# Tuning an antibody Fv against ferrous iron transport protein A

Target, from Candidatus Lokiarchaeota: MEPKFENSLQENKKIVPLVKRLIECSTGEKLKVLRVNAGYHAKRRLANLGIIPGVQIIKRKAAPFRGPIEVIVKGSLLVIGRGLAARIIVMIEKSK

Starting Fv: VH: QVQLQQSGTELVMPGASVKMSCKASGYNSLEFWIHWVKQRPGQGLEWIGSILPIANLISHNEKFKGKATLTVDESSSTAYMQLSSLTSEDSAVYFCSRSMMSGHYLDYWGQGTSVTVSS VL: DIVLTQSPAILSVSPGERVSFSCRASQNINKYLHWYQQRTNESPRLIIKYASTLASGIPSRFSGSGSGTDFTLSINSVESEDIADYYCQQSLELPLTFGGGTKLELK

Predicted structure:
């Protein structure tokens, strides 16, 4: 069951929610996982790596020319293929 | 190609509720915000709230909390807005519109649903 | 809430004239300002996004400028089909807000 997020806090209430696919995010952005839009096996693999709704991740470097995506999840560095990164829906936590 | 088709005109009694629909077609509606906007006769536009199906996320104008309830049926690509405890102040045209996940400019609009709350 | 003040309330022009619409924000909104056209008995239509980017399918006679607090929509040669109400909208903060509108009419 995927959690429902809402702009109910005073700070969150003023911030326009910026939602992206992980593949679209910039290096250094602090992100919160909203949904993993993938099939059962891929979703299960990501969950085993700690990528589940509500978890904070930090996007690190993407290799140039369509390389894999590096993220930090709970202090651990993970490498995620671009196909899977396109299926991870995140909210930017330090948006204007 | 992109189309937002809204439900028809509603004539309702004070104190009642009304539920209107906005059916999306021609694009992957799960990946776009659906916004609801109120326009009273001869007046401007007021944002009510929005829902993003793929993220299961709702944003709303505090002014409309308790008045408007936003839902979506993903299988039919249809967004709904229910207005409760209707008064004459709720008589308006209600538009649905969409925006991209990461942007909040309203690039396509439905035709509007007119609600008249009888006196 | 961010207040958008549009002026004037009504613009009366002859066909072919240049016209400008003003939108002023109560605080700095960078370029998070969008413009819409609404003809009588129609839905709003996006004209300009992010202060100056022309929306798809919009004629080049429309242009937008400004950033921060002062924004302008311009039509360099008004045509009869441009008769409508025009609204600005900000997307920097929730709630999303619209200006009060400016009505464009022909003399």
């Amino acid at each position: 069951m995927e959690p429902k997020f809402e702009n109910s806090l005073q700070e969150n209430k003023k911030i326009v929610p910026l939602v992206k696919r992980l593949i679209e995010c910039s290096t250094g952005e602090k992100l919160k996982v909203l949904r993993v839009n993938a099939g059962y096996h891929a979703k299960r693999r990501l969950a085993n790596l700690g990528i589940i709704p509500g978890v904070q991740i930090i996007k690190r470097k993407a290799a140039p020319f369509r390389g894999p995506i590096e993220v930090i999840v709970k202090g651990s560095l993970l490498v995620i293929g671009r196909g899977l990164a396109a299926r991870i829906i995140v909210m930017i936590e330090k948006s204007k | 190609q992109v189309q937002l088709q809204q439900s028809g005109t509603e004539l309702v009694m004070p104190g009642a509720s009304v539920k209107m629909s906005c059916k999306a077609s021609g694009y992957n509606s799960l990946e776009f915000w659906i916004h609801w906007v109120k326009q009273r006769p001869g007046q401007g536009l007021e944002w009510i709230g929005s829902i993003l199906p793929i993220a299961n996320l709702i944003s709303h104008n505090e002014k409309f909390k308790g008045k408007a309830t936003l839902t979506v049926d993903e299988s039919s690509s249809t967004a709904y807005m229910q207005l409760s405890s209707l008064t004459s102040e709720d008589s308006a045209v209600y538009f649905c519109s969409r925006s991209m996940m990461s942007g909040h400019y309203l690039d396509y609009w439905g035709q509007g649903t007119s609600v008249t709350v009888s006196s | 809430d961010i207040v958008l003040t549009q002026s004037p309330a009504i613009l009366s022009v002859s066909p072919g004239e240049r016209v400008s619409f003003s939108c002023r924000a109560s605080q700095n909104i960078n370029k998070y300002l969008h413009w819409y056209q609404q003809r009588t008995n129609e839905s709003p239509r996006l004209i300009i996004k992010y202060a100056s980017t022309l929306a798809s399918g919009i004629p080049s006679r429309f242009s937008g400028s400004g950033s921060g607090t002062d924004f302008t929509l311009s039509i360099n040669s008004v045509e009869s089909e441009d008769i409508a109400d025009y609204y600005c909208q900000q997307s920097l903060e929730l709630p999303l807000t619209f200006g009060g509108g400016t009505k464009l009419e022909l003399k």

In the starting model, the Fv gripped the target segment from K13 to R21 and a neighboring patch around L34, R35 and I89. The site offered exposed backbone, small hydrophobic side chains and a largely basic rim.

HC and LC mark the Fv's heavy and light chains, numbered sequentially along each. None of these designs was made or assayed, so all structures and binding effects are predictions.

## Round 1: HC E31F + HC S59D + LC L92I

HC E31, in CDR-H1, formed a salt bridge with target R21. HC S59 grazed target P17, and LC L92 lay lightly against target K14 and V16.

The variant came out far behind the starting design in the prediction, with no reliable placement on the target. Phenylalanine cannot pair with arginine as glutamate does, a plausible cost, though any of the mutations could have contributed.

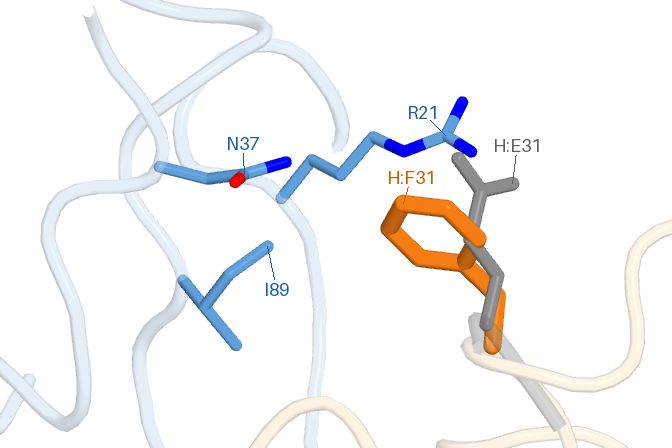
HC E31F with target R21, N37 and I89, showing the old side chain in gray, the new one in orange and target residues in blue. Each close-up shows one of several predicted models, with close polar atoms joined by dashes; the text counts only contacts that most of the models share.

## Round 2: HC E31R + LC L94F

HC E31 lost its acid again, this time alongside LC L94, which rested on target V16 and P17 and made a backbone hydrogen bond with target K14.

The prediction put this pair far behind the start, and the docking was again uncertain. Arginine would face a like charge in target R21, while phenylalanine might fit the leucine's niche poorly.

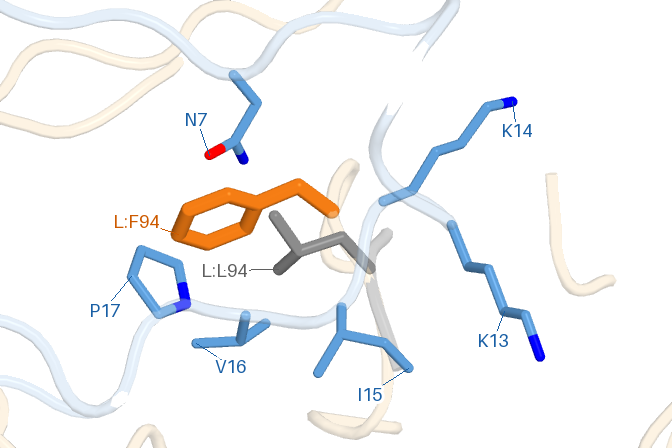
LC L94F with target N7 and K13 through P17.

## Round 3: LC L92Y

LC L92, in CDR-L3, had only glancing contact with target K14 and V16.

Tyrosine came out ahead in the prediction, and this design became the current lead. The ring merely brushed target V16, so direct contacts did not explain the gain.

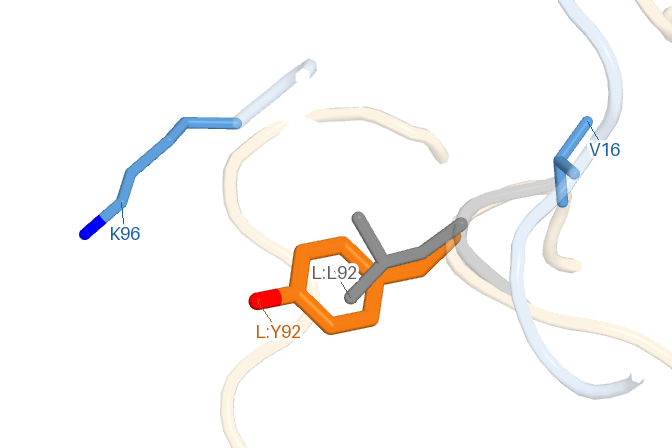
LC L92Y with target V16 and K96.

## Round 4: HC F32Y

HC F32, in CDR-H1, made no lasting contact with the target.

The variant finished about level with the current lead and was not kept. The tyrosine stayed out of the interface too, suggesting its hydroxyl had little to do. Elsewhere, LC Y92 settled against target K96 without evident benefit.

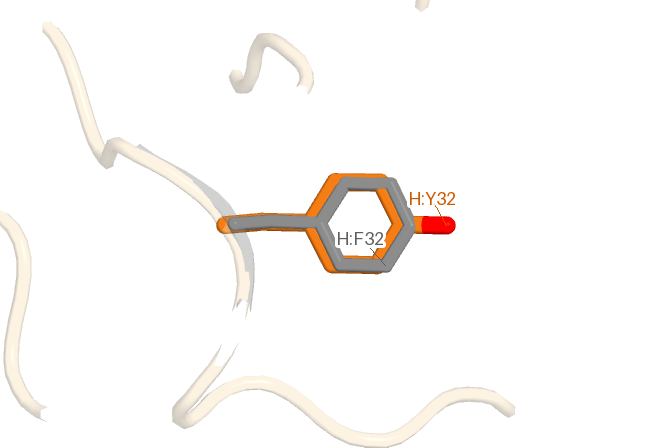
HC F32Y, with no target residue near enough to draw.

## Round 5: HC I54L + HC H104T + LC Y32Q

HC I54 leaned on target I89 and made a backbone hydrogen bond to target R35. HC H104 covered target V16 and P17 and hydrogen-bonded to the P17 backbone. LC Y32 had no persistent partner in the current lead.

Together these fell behind in the prediction. HC L54 preserved the isoleucine's contacts and LC Q32 remained unengaged, but HC T104 kept only target V16. Threonine was probably too short to reach the proline, although a salt bridge from HC E74 to target R35 also disappeared.

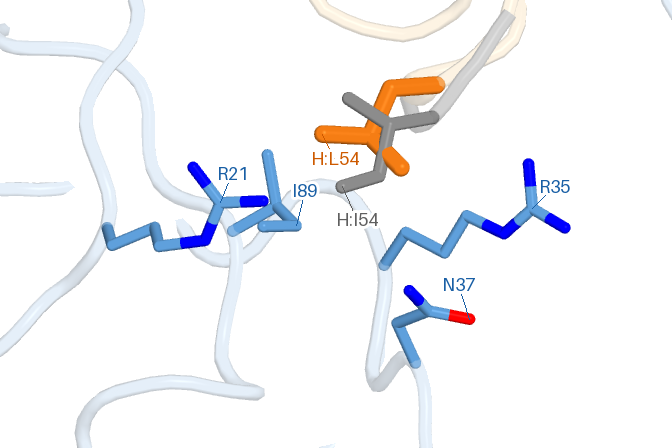
HC I54L with target R21, R35, N37 and I89.

## Round 6: LC S91G

LC S91, in CDR-L3, just reached target V16.

Glycine came out behind the current lead in the prediction. The faint contact remained, and HC K65 no longer sat near the like charge of target K13, so the contacts gave no reason for the loss. Glycine may have loosened the loop.

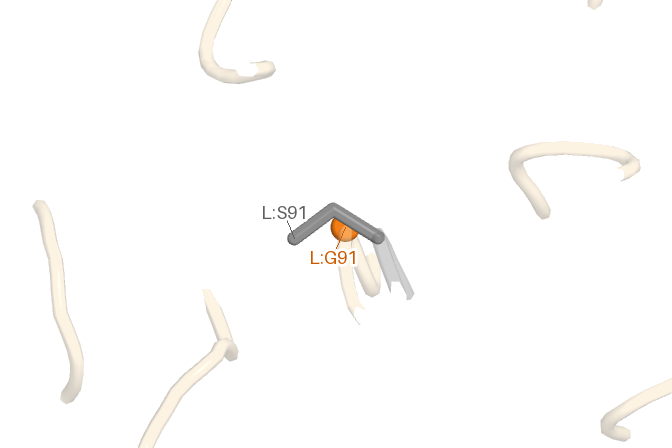
LC S91G, with no target residue close enough to show.

## Round 7: HC L52Y + HC P53F + LC L94N

In CDR-H2, HC L52 sat on target V19 and HC P53 made a backbone hydrogen bond to target R35. LC L94 lay along target K14 through P17.

The prediction placed the combination behind, in a shifted pose. HC Y52 still met target V19, but HC F53 lost contact. LC N94 kept its backbone bond while giving up target I15 and P17. HC I54 slid from target I89 onto R35, and HC E31 gained a hydrogen bond to target N37. That rearrangement apparently did not repay the lost hydrophobic packing.

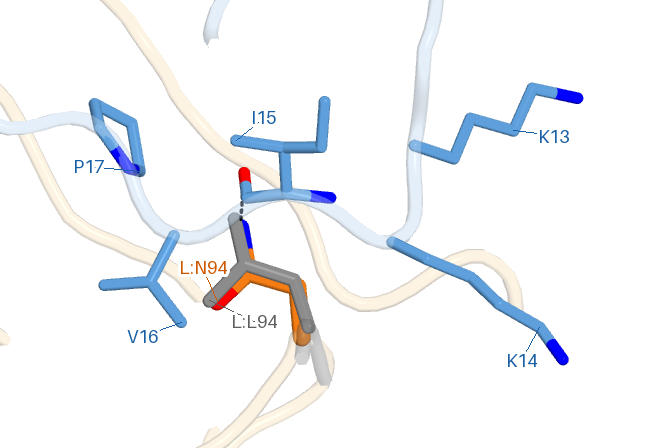
LC L94N with target K13 through P17.

## Round 8: HC L52N

This time HC L52, the leucine against target V19, changed alone.

Asparagine came out far behind in the prediction. It hardly reached the valine, and HC A55 lost its hold on target L34. An amide is a poor partner for a hydrocarbon surface, and the leucine probably helped seat the rest of CDR-H2.

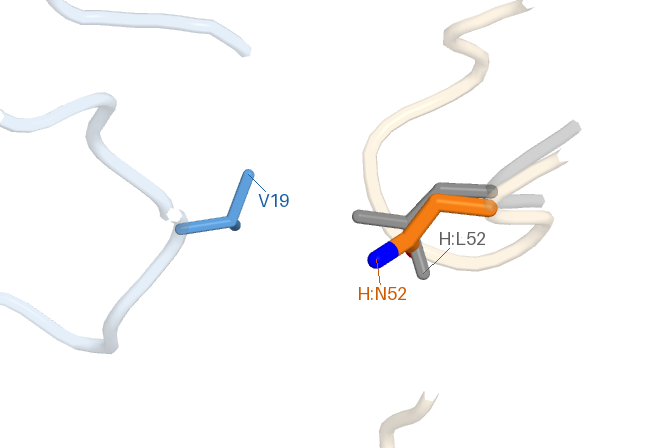
HC L52N with target V19.

## Round 9: HC H104Y + LC L94Y

HC H104 and LC L94 both pressed on target V16 and P17, with the leucine also contacting target K14 and I15.

The double tyrosine landed behind the current lead in the prediction. HC Y104 reproduced the histidine's contacts. LC Y94 retained its backbone bond but stopped packing against target K14 and I15, and HC W33 came off target P17. The larger rings may have crowded the proline's surroundings.

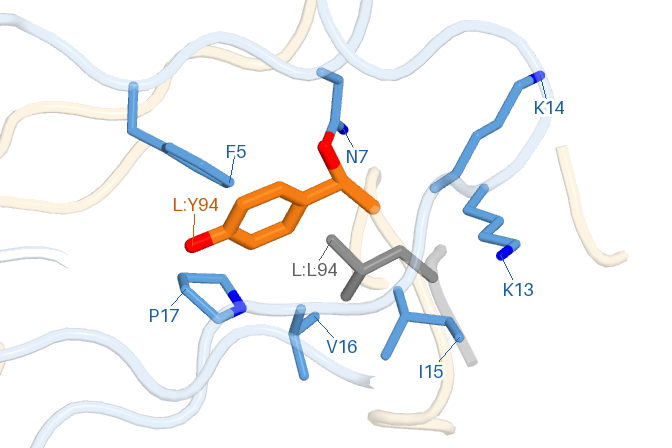
LC L94Y with target F5, N7 and K13 through P17.

## Round 10: HC A55V + HC M100P + LC Y32K

HC A55 touched target L34, whereas HC M100 and LC Y32 had no stable target contacts.

This set came out ahead in the prediction and became the current lead, retaining LC Y92. HC V55 bridged target L34 and I89, plausibly filling the hydrophobic patch better. HC P100 stayed clear of the target but might have stiffened CDR-H3. The gain came despite LC K32 lying near the like charge of target K94, and despite HC P53 and HC E74 losing their bonds to target R35. No mutation could be credited individually.

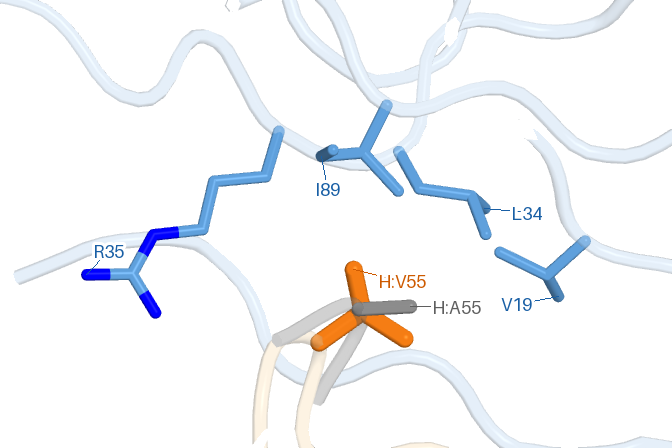
HC A55V with target V19, L34, R35 and I89.

## Round 11: HC V55W + HC S59D

HC V55 nestled against target L34 and I89, while HC S59 skimmed target N7 and P17.

The pair dropped far behind in the prediction and yielded no trustworthy complex. Tryptophan may have overfilled the patch. However, HC S59D also featured in round 1, so a poorly accommodated aspartate could explain both results.

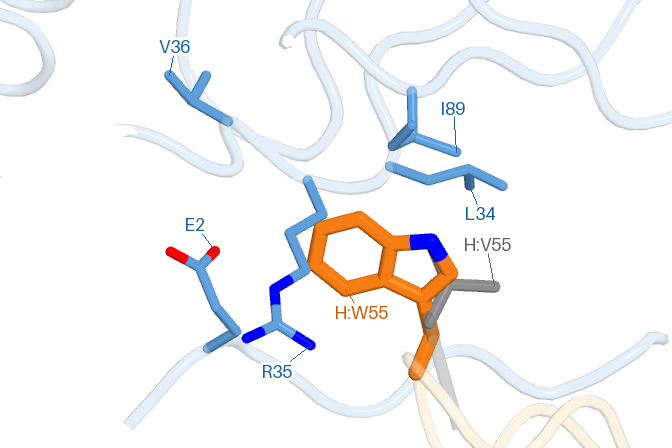
HC V55W, laid onto the earlier design's pose, with target E2, L34, R35, V36 and I89.

## Round 12: LC K32N + LC L96V

LC K32 sat near the positive charge of target K94, and LC L96 made marginal contact with target V16.

The prediction left the variant roughly even with the current lead, which stayed in place. Neither new residue engaged the target, though HC M101 picked up target K20. The like-charge pairing was probably cheap, unless the valine offset its removal.

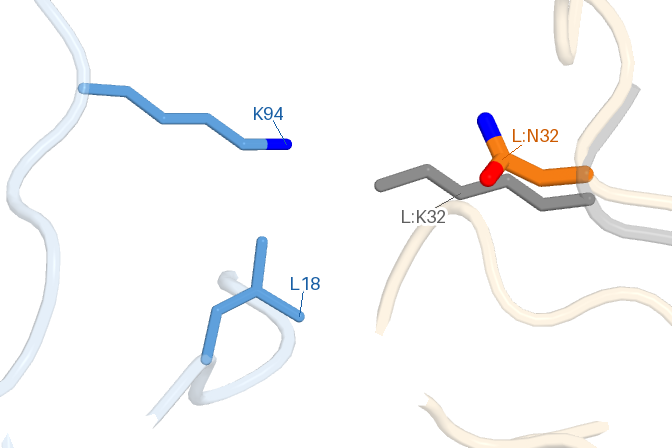
LC K32N with target L18 and K94.

## Round 13: HC M101R + LC S91D

HC M101, in CDR-H3, lay against target V19 and hydrogen-bonded to it backbone to backbone. LC S91 grazed target V16.

These mutations came out ahead in the prediction, and both joined the current lead. HC R101 kept the methionine's contacts, added a hydrogen bond to the target V19 backbone and formed a salt bridge with target E24, despite nearby target R21. Arginine's long stem and charged tip seemed well suited here. LC D91 still only grazed the valine, but its contribution was not separated.

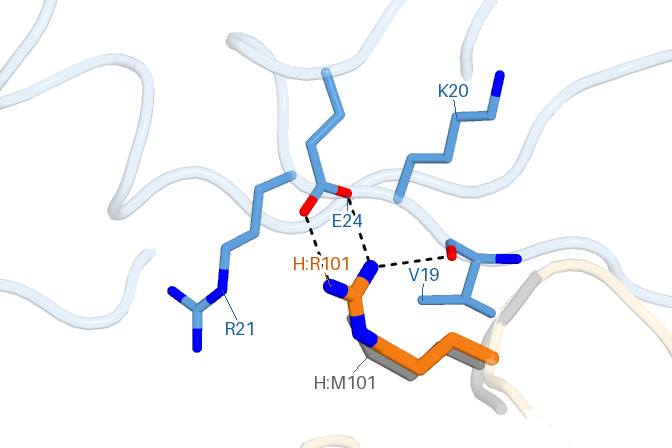
HC M101R with target V19, K20, R21 and E24.

## Round 14: LC K32W + LC E93Y + LC L94Y

LC K32 neighbored target K94, LC E93 brushed target K14 and V16, and LC L94 lined target K14 through P17.

The aromatic trio finished far behind in the prediction. LC Y93 packed against target K13 and K14, but LC W32 found no partner and LC Y94 lost the backbone bond to target K14. HC R101 and HC H104 also lost hydrogen bonds to the target backbone, and HC S102 left target K20. The added bulk may have pried the segment away from both chains.

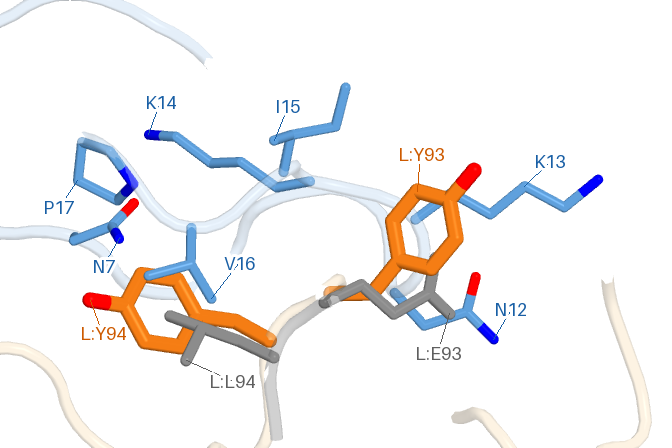
LC L94Y and LC E93Y with target N7 and N12 through P17.

## Round 15: HC W33F

HC W33, in CDR-H1, rested against target P17.

The prediction put phenylalanine far behind, and the current lead stood. The smaller ring lost the proline and the pose moved. HC I54 and HC E74 gained contacts around target R35, but HC R101 lost its backbone pairing with target V19 and HC S102 left target K20. The larger indole probably held the interface in register.

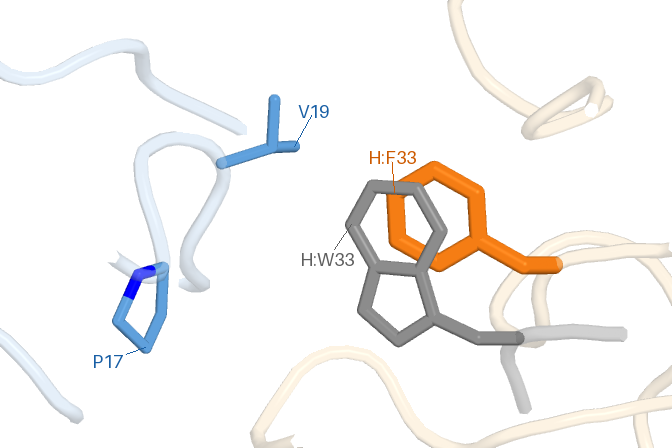
HC W33F with target P17 and V19.

## The resulting design

The best design came from round 13 and carried HC A55V + HC M100P + HC M101R + LC Y32K + LC S91D + LC L92Y. It came out far ahead of the start in the prediction, with a confidently modelled interface.

Final Fv: VH: QVQLQQSGTELVMPGASVKMSCKASGYNSLEFWIHWVKQRPGQGLEWIGSILPIVNLISHNEKFKGKATLTVDESSSTAYMQLSSLTSEDSAVYFCSRSPRSGHYLDYWGQGTSVTVSS VL: DIVLTQSPAILSVSPGERVSFSCRASQNINKKLHWYQQRTNESPRLIIKYASTLASGIPSRFSGSGSGTDFTLSINSVESEDIADYYCQQDYELPLTFGGGTKLELK

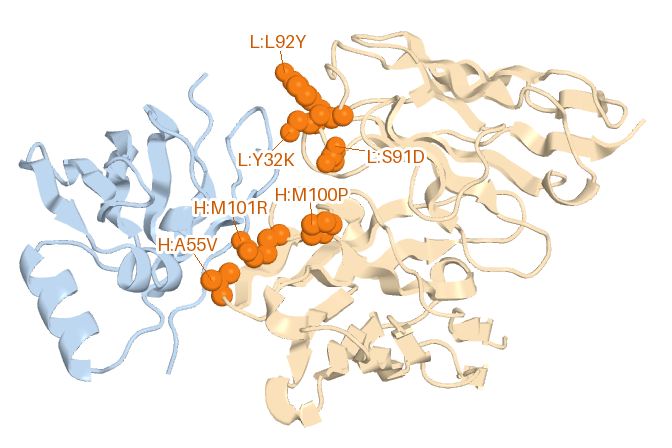
The final complex, with the target in pale blue, the Fv in pale orange and side chains that differ from the start as orange spheres.

## What this target wants

The predictions favored a close hydrophobic fit along target K14 to V19, secured by backbone hydrogen bonds. The clearest preferences, each tested alone, were tryptophan at HC 33 against target P17 and leucine at HC 52 against target V19. Tyrosine at LC 92 and serine over glycine at LC 91 were also favored, for less obvious reasons.

Combined mutations pointed more tentatively to leucine at LC 94, a ring able to hydrogen-bond at HC 104, and modest aliphatic side chains at HC 54 and 55 over target L34 and I89. Charges seemed best matched locally, with glutamate at HC 31 for target R21 and arginine at HC 101 for target E24.

The predictions argued against a smaller ring at HC 33 or a short polar residue at HC 52. They also gave reason to be wary of removing the HC 31 acid, placing aspartate at HC 59, or adding aromatic bulk at LC 94 or HC 55.